Biochemist: The target is a MaoC-like domain-containing protein from Culicidae.

Target sequence: MLRILHIRRISTGSRNVPSVGTVISLFRTFRDEDLRQFVALTGDHNPIHATNRGMKSDTVNGSDEVFVNGAFLNAVIAGIIGTNFPGFVVTTQSFRFPNRCQLHQEVQFSVRVEELRKVVTVSYESKQSDRIVFEGTAKLFAVRK

Starting minibinder: MIEIHFKQLSEHRGMIEVFDIEPDENGNTIKAKLILKKIGTNEEIFRAQLAAAQLMNEELANQ

A model of the two together, with the target as the first chain:
Amino acid sequence: MLRILHIRRISTGSRNVPSVGTVISLFRTFRDEDLRQFVALTGDHNPIHATNRGMKSDTVNGSDEVFVNGAFLNAVIAGIIGTNFPGFVVTTQSFRFPNRCQLHQEVQFSVRVEELRKVVTVSYESKQSDRIVFEGTAKLFAVRK
Amino acid sequence: MIEIHFKQLSEHRGMIEVFDIEPDENGNTIKAKLILKKIGTNEEIFRAQLAAAQLMNEELANQ
């Protein structure tokens, strides 16, 4: 289920972007089908480099845990940025994965606007049950003249 | 812990660096080991990000 909070916006020339201090939140629960579609869309069919480990259960201790891979989490954040900062591109990004992201548990994605200057700076994190599963920063630049 | 750095160098070229980092109690990096560095086309960088995601999954699975 997708939930979006009200977002304040300000005008910057021909752009309408969120103000500094705004937090954009999106709530999503990943299903097995979502992971299958993501793998199909990314087109990784190389059997030597198969991404199945990102979607395979961890069965070593009798647990069938399947994790959401980090590329999928980053794709969701990229979607939030693209939707809320039209006409901007990400020129730098830094991110890490402190904990596993579990299927079938709600993930809260948050993007905070840190700075609105020539370069827009955002920070972002994704959480499950108060555990951070994805976090980072990005710098955005308007490419239209 | 896996940390990924991306930088767009031009419209058609990017850079990705993948680090195995050791953070302190405040989240500051005290050690970093470069695992992968690639400069390439946008498609090549996209594929490197997928490979980095596989490294992250393997790292987390060993915990």

All structures and binding effects here are computed predictions, not measurements.

The first candidate changes the binder's E to R at position 3 and G to S at position 27. Is that likely to harm binding?

Structural biologist: Yes, likely very harmful. E3, on the binder's first strand, forms a salt bridge with target R96, and the backbone of loop residue G27 hydrogen-bonds to the same arginine. The edited binder has no reliable placement. Repulsion between arginines is plausible, but either edit could be responsible. The starting design remains the parent.

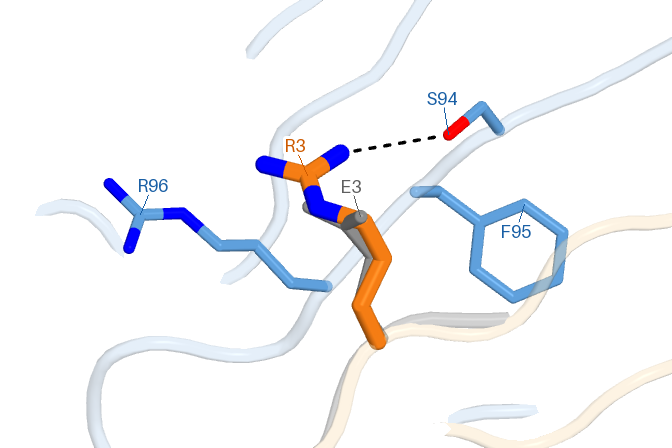
E to R at position 3, with the old side chain gray, the new one orange, and target S94, F95 and R96 blue. In every panel, a dashed line is a polar contact in that particular model; some don't hold up in repeat predictions, and the text doesn't count them.

Biochemist: What happens with F to S at position 46 plus L to G at position 60?

Structural biologist: Predicted binding is roughly unchanged, so neither edit is kept. Both sit on the helix, where position 46 has no steady target contact either way. L60 rests against target N99 and R100, whereas glycine only grazes R100. The binder shifts, bringing its Q49 against target F95 and its Q54 into a hydrogen bond with target D44, which may compensate.

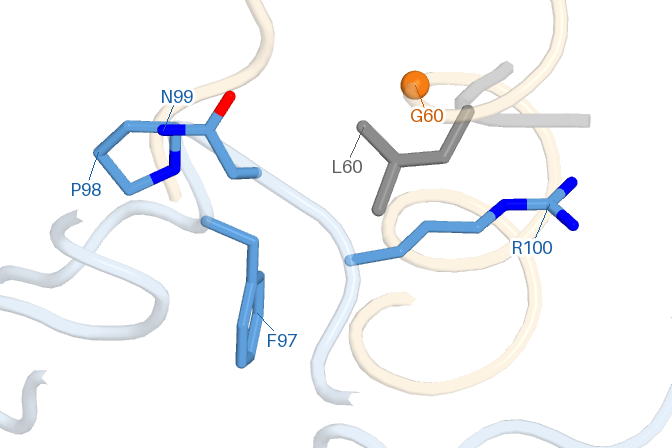
L to G at position 60, with target P98, N99 and R100.

Biochemist: By your best estimate, does M to E at position 1 strengthen, weaken or preserve binding?

Structural biologist: Weakens it, by this estimate. M1 begins the first strand, lying against target R96 and P98. Glutamate leaves the binding arrangement uncertain, so I can only infer that a flexible, nonpolar side chain suits this spot better than a charge.

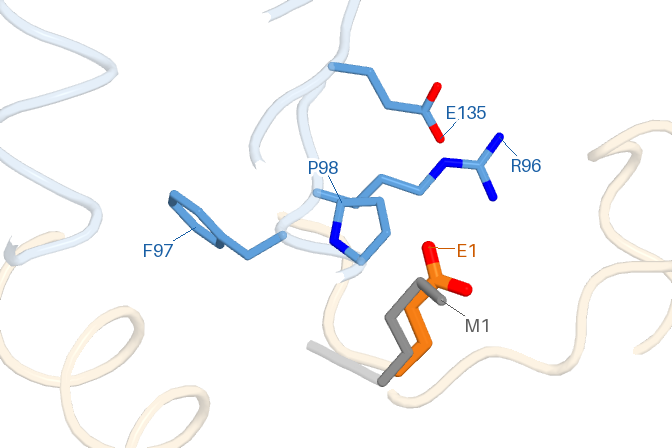
M to E at position 1, with target R96, P98 and E135.

Biochemist: In the model, does N to D at position 57 tighten or loosen the complex?

Structural biologist: It tightens the modelled complex greatly, and this candidate becomes the parent. On the helix, N57 touches target N69. Aspartate keeps that contact, adds target H49 and F67, and hydrogen-bonds to H49 and the backbone of G70. A carboxylate is a good hydrogen-bond acceptor, which apparently outweighs the like charge of nearby target D44.

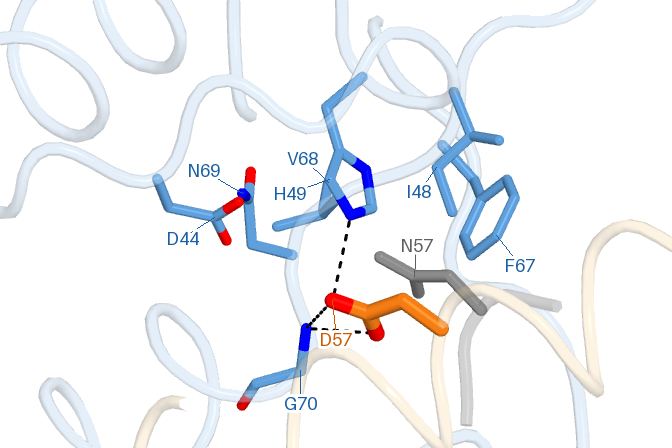
N to D at position 57, with target D44, H49, F67, N69 and G70.

Biochemist: Does D to F at position 57 tend to improve or spoil binding?

Structural biologist: It is predicted to spoil it badly, so D57 stays. The ring lies against target F67, V68 and N69 but cannot make aspartate's hydrogen bonds. Binder L60 also loses contacts, and a new hydrogen bond from binder E58 to target T51 seems inadequate compensation.

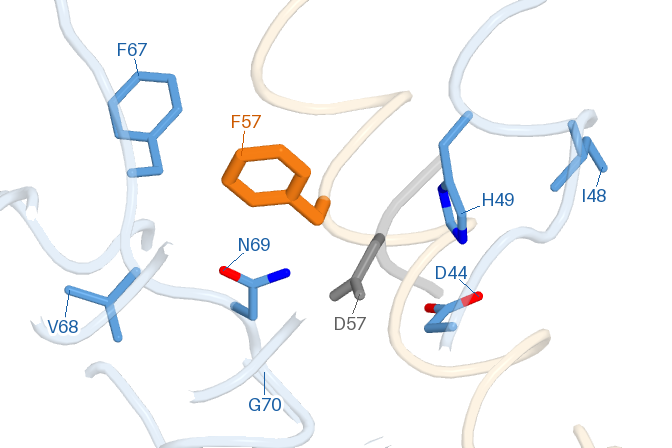
D to F at position 57, with target H49, F67, V68 and N69.

Biochemist: Is F to V at position 6 likely to be harmful?

Structural biologist: No, likely beneficial, and the edit is carried forward. Both residues pair with target Q93 backbone to backbone, but valine gives up the ring's packing against target T92 and Q93. The contacts don't explain the gain. Valine's preference for strand conformations may help.

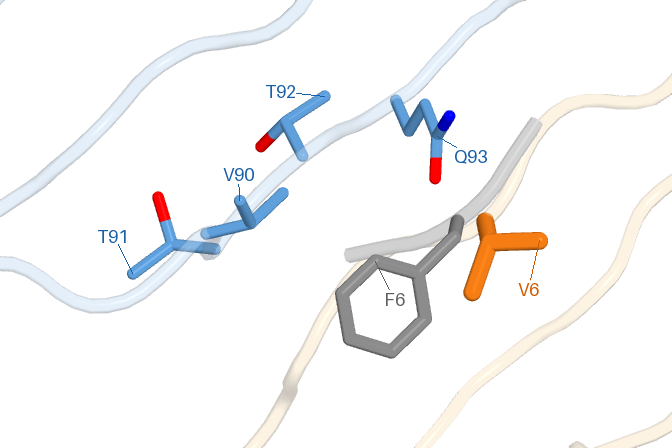
F to V at position 6, with target T92 and Q93.

Biochemist: What happens if we go with Q to F at position 63?

Structural biologist: Predicted binding gets weaker. This terminal residue hydrogen-bonds to target R100 through its backbone either way, so the ring adds no contact. Binder Q54 loses its hydrogen bond to target D44, though that need not be the cause.

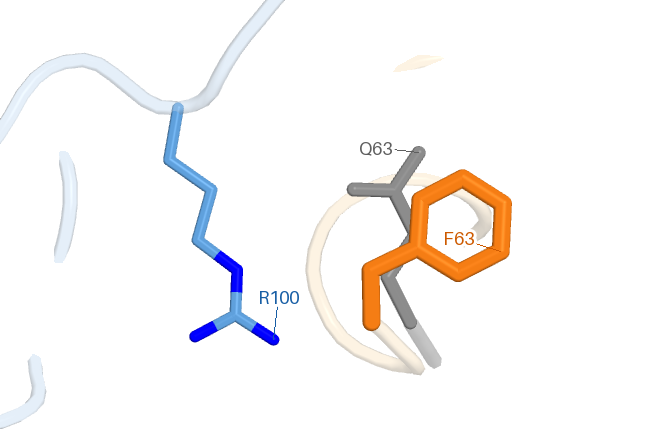
Q to F at position 63, with target R100.

Biochemist: What is your estimate for E to Q at position 3: stronger, weaker or preserved?

Structural biologist: Preserved, by this estimate, and the parent keeps E3. Glutamine gives up the salt bridge but still lies against target R96, and it hydrogen-bonds to target S94 and the backbone of F95. Those neutral interactions may replace the charge pair.

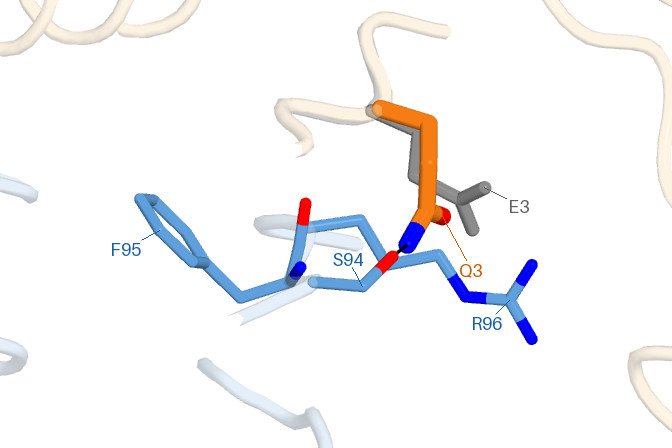
E to Q at position 3, with target S94, F95 and R96.

Biochemist: Does K to T at position 7 tighten or loosen the modelled complex?

Structural biologist: Neither; it is about the same in the model, so K7 stays. The parent's lysine, on the first strand, only brushes target T91 and T92. Threonine sits more closely against T92, with no evident benefit.

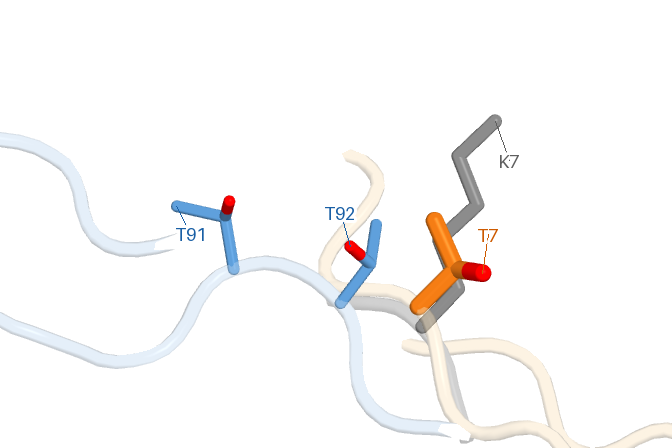
K to T at position 7, with target T91 and T92.

Biochemist: Would Q to F at position 49 improve or spoil binding?

Structural biologist: It is expected to spoil it severely. Q49 reaches from the helix to target F95. Phenylalanine touches target A71 and N74 as well, but binder A53 loses its contact with A71. The rigid ring may prop the helix away from the surface.

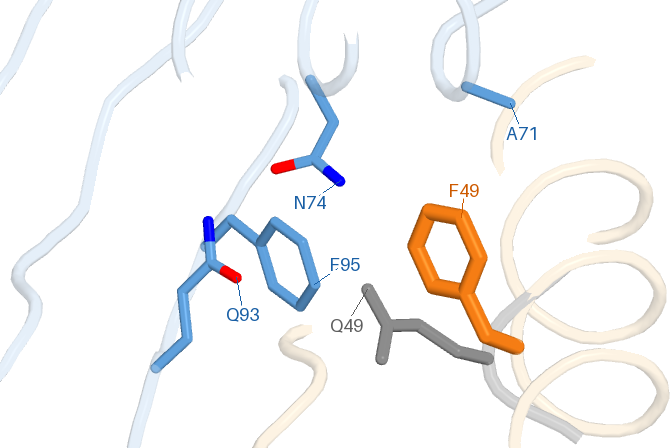
Q to F at position 49, with target A71, N74 and F95.

Biochemist: Is Q to Y at position 54 likely to hurt?

Structural biologist: Yes, likely harmful. Q54, on the helix, touches target D44 and hydrogen-bonds to it. Tyrosine lies against target D44 and N46 without that bond. A bulky aromatic group may be a poor match for this polar loop.

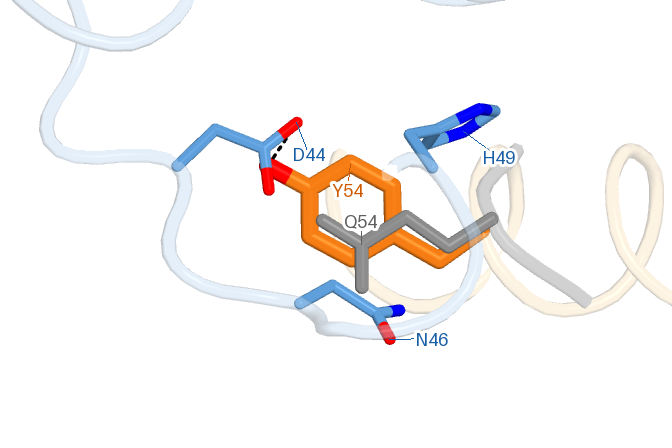
Q to Y at position 54, with target D44, N46 and H49.

Biochemist: What happens to binding with I to W at position 4?

Structural biologist: It gets weaker in the prediction. Both residues pair with the backbone of target F95 and pack against that residue, and tryptophan also reaches target F97. Binder V6 gains contacts, but the helix loses A53's contact with target A71 and Q54's bond to target D44. Extra bulk on the strand may unseat the helix.

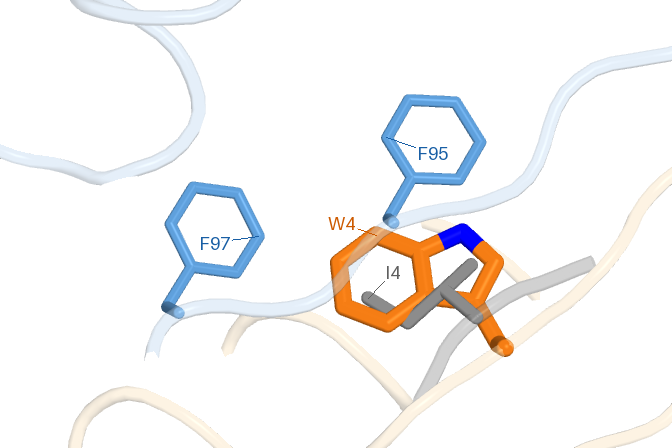
I to W at position 4, with target F95 and F97.

Biochemist: Would you estimate that P to L at position 23 strengthens, weakens or preserves binding?

Structural biologist: Preserves it, by this estimate, and the edit is not kept. Proline, on the second strand, hardly reaches target R96, while leucine settles against it. Binder M1, E3 and I21 already flank that arginine, so another neighbour may add little.

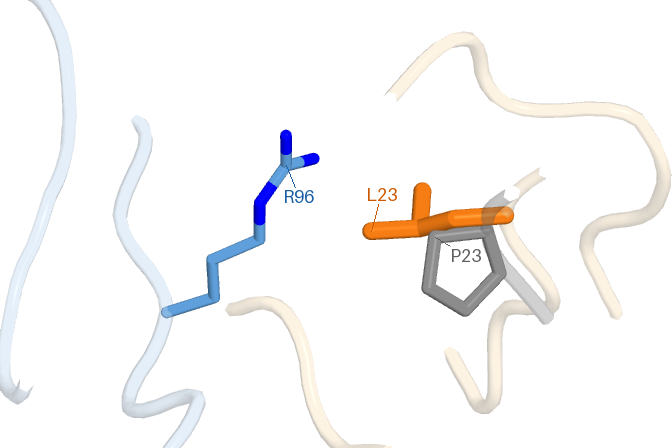
P to L at position 23, with target R96.

Biochemist: In the model, does M to W at position 1 tighten or loosen the complex?

Structural biologist: It loosens the modelled complex greatly. Methionine touches target R96 and P98, whereas tryptophan lies across target S94, F95, R96 and E135, and the binder shifts. Its I2 replaces I4 as the backbone partner of F95, and its E3 loses the salt bridge. This suggests that the strand slips into a less favorable register.

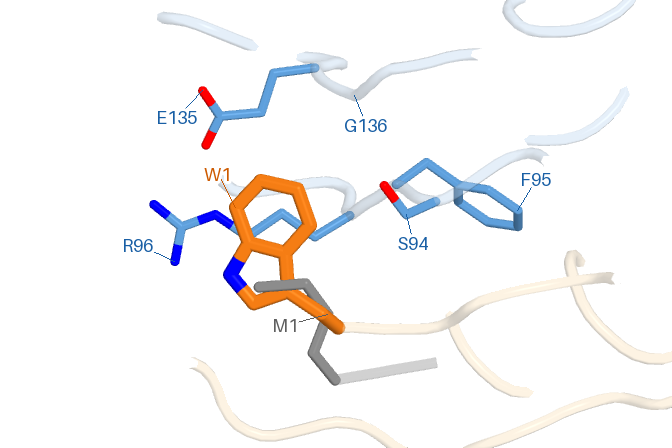
M to W at position 1, with the old binder laid onto the new pose beside target S94, F95, R96 and E135.

Biochemist: Does E to D at position 3 tend to improve or spoil binding?

Structural biologist: The prediction is that it spoils it. Aspartate retains both the packing and the salt bridge with target R96, yet binder A53 loses touch with target A71. Perhaps the shorter side chain makes the binder adjust to reach the arginine. Charge alone appears insufficient.

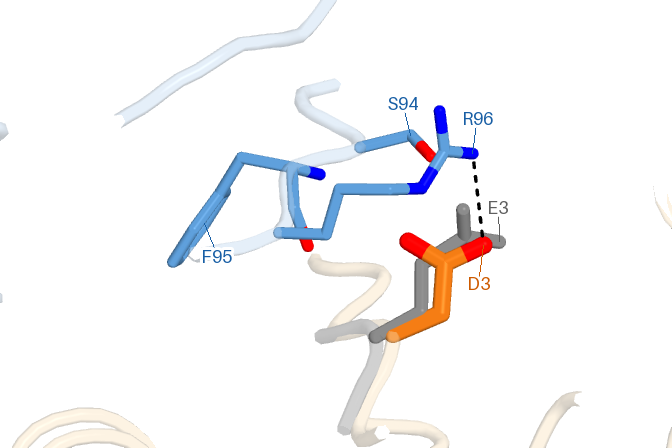
E to D at position 3, with target S94, F95 and R96.

Biochemist: Is A to I at position 53, together with M to A at position 56, likely to be harmful?

Structural biologist: No, likely very beneficial, and both edits enter the parent. A53 touches only target A71, while isoleucine spans target G70, A71, F95 and F97. One helical turn along, alanine keeps methionine's contact with F97. Isoleucine may fill a hydrophobic hollow while alanine makes room, but their contributions cannot be separated. The gain comes despite losing binder Q54's hydrogen bond to target D44.

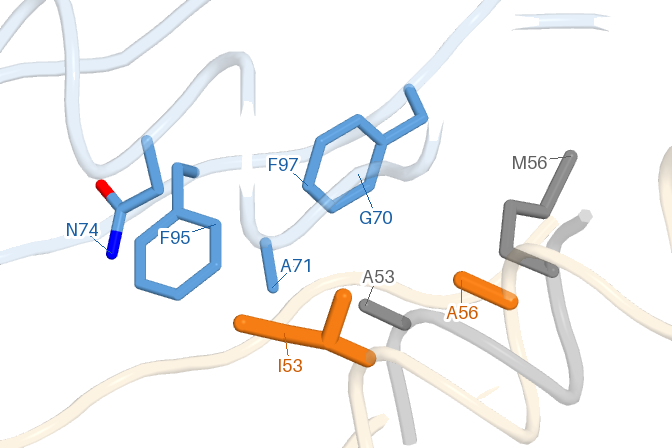
A to I at position 53 and M to A at position 56, with target G70, A71, F95 and F97.

Biochemist: What happens if we go with A to Q at position 61?

Structural biologist: Predicted binding hardly changes, so A61 stays. Near the helix's end, both residues touch target F67 and make a backbone hydrogen bond to target R100. Glutamine adds packing and a hydrogen bond with target R53, perhaps offset by the cost of shedding water and restraining a flexible side chain.

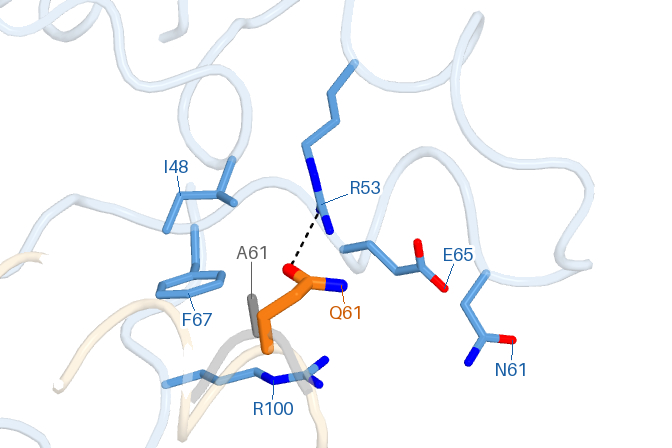
A to Q at position 61, with target R53, F67 and R100.

Biochemist: By your estimate, does Q to K at position 8 strengthen, weaken or preserve binding?

Structural biologist: Preserves it, by this estimate, and the parent stands. Either residue rests against target T91 and pairs with its backbone, a bond that needs no particular side chain. Binder Q54 regains its hydrogen bond to target D44 without a clear benefit.

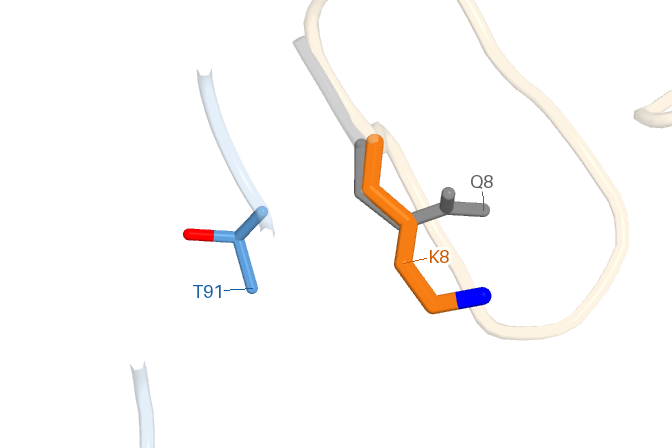
Q to K at position 8, with target T91.

Biochemist: Which candidate is best overall?

Structural biologist: The one carrying F to V at position 6, A to I at position 53, M to A at position 56 and N to D at position 57. It is predicted to bind far better than the start, and its interface is modelled with confidence.

Its sequence: MIEIHVKQLSEHRGMIEVFDIEPDENGNTIKAKLILKKIGTNEEIFRAQLAAIQLADEELANQ

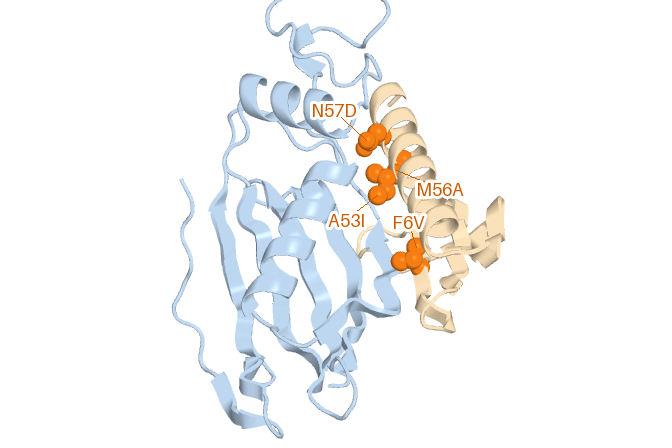
The whole final complex, with the target pale blue, the binder pale orange and the side chains that differ from the start as orange spheres.

Biochemist: What does this target want from a binder?

Structural biologist: The predictions favor a strand whose positions 4, 6 and 8 pair with the backbone of target F95, Q93 and T91. On that strand they favor methionine at 1, glutamate or glutamine at 3, isoleucine at 4 and valine at 6. On the helix, they favor aspartate at 57 to hydrogen-bond with target H49 and G70, and a branched hydrophobic residue at 53 combined with a small one at 56, facing the patch around target F95 and F97. Binder positions 7, 8, 23 and 61 tolerate the alternatives tried.

They disfavor introducing aromatic residues at binder positions 1, 4, 49, 54, 57 and 63, placing glutamate at 1, or shortening the acid at 3. Extra contacts alone do not improve predicted binding, and they seem especially costly when they disturb the way the strand and helix sit together on the target.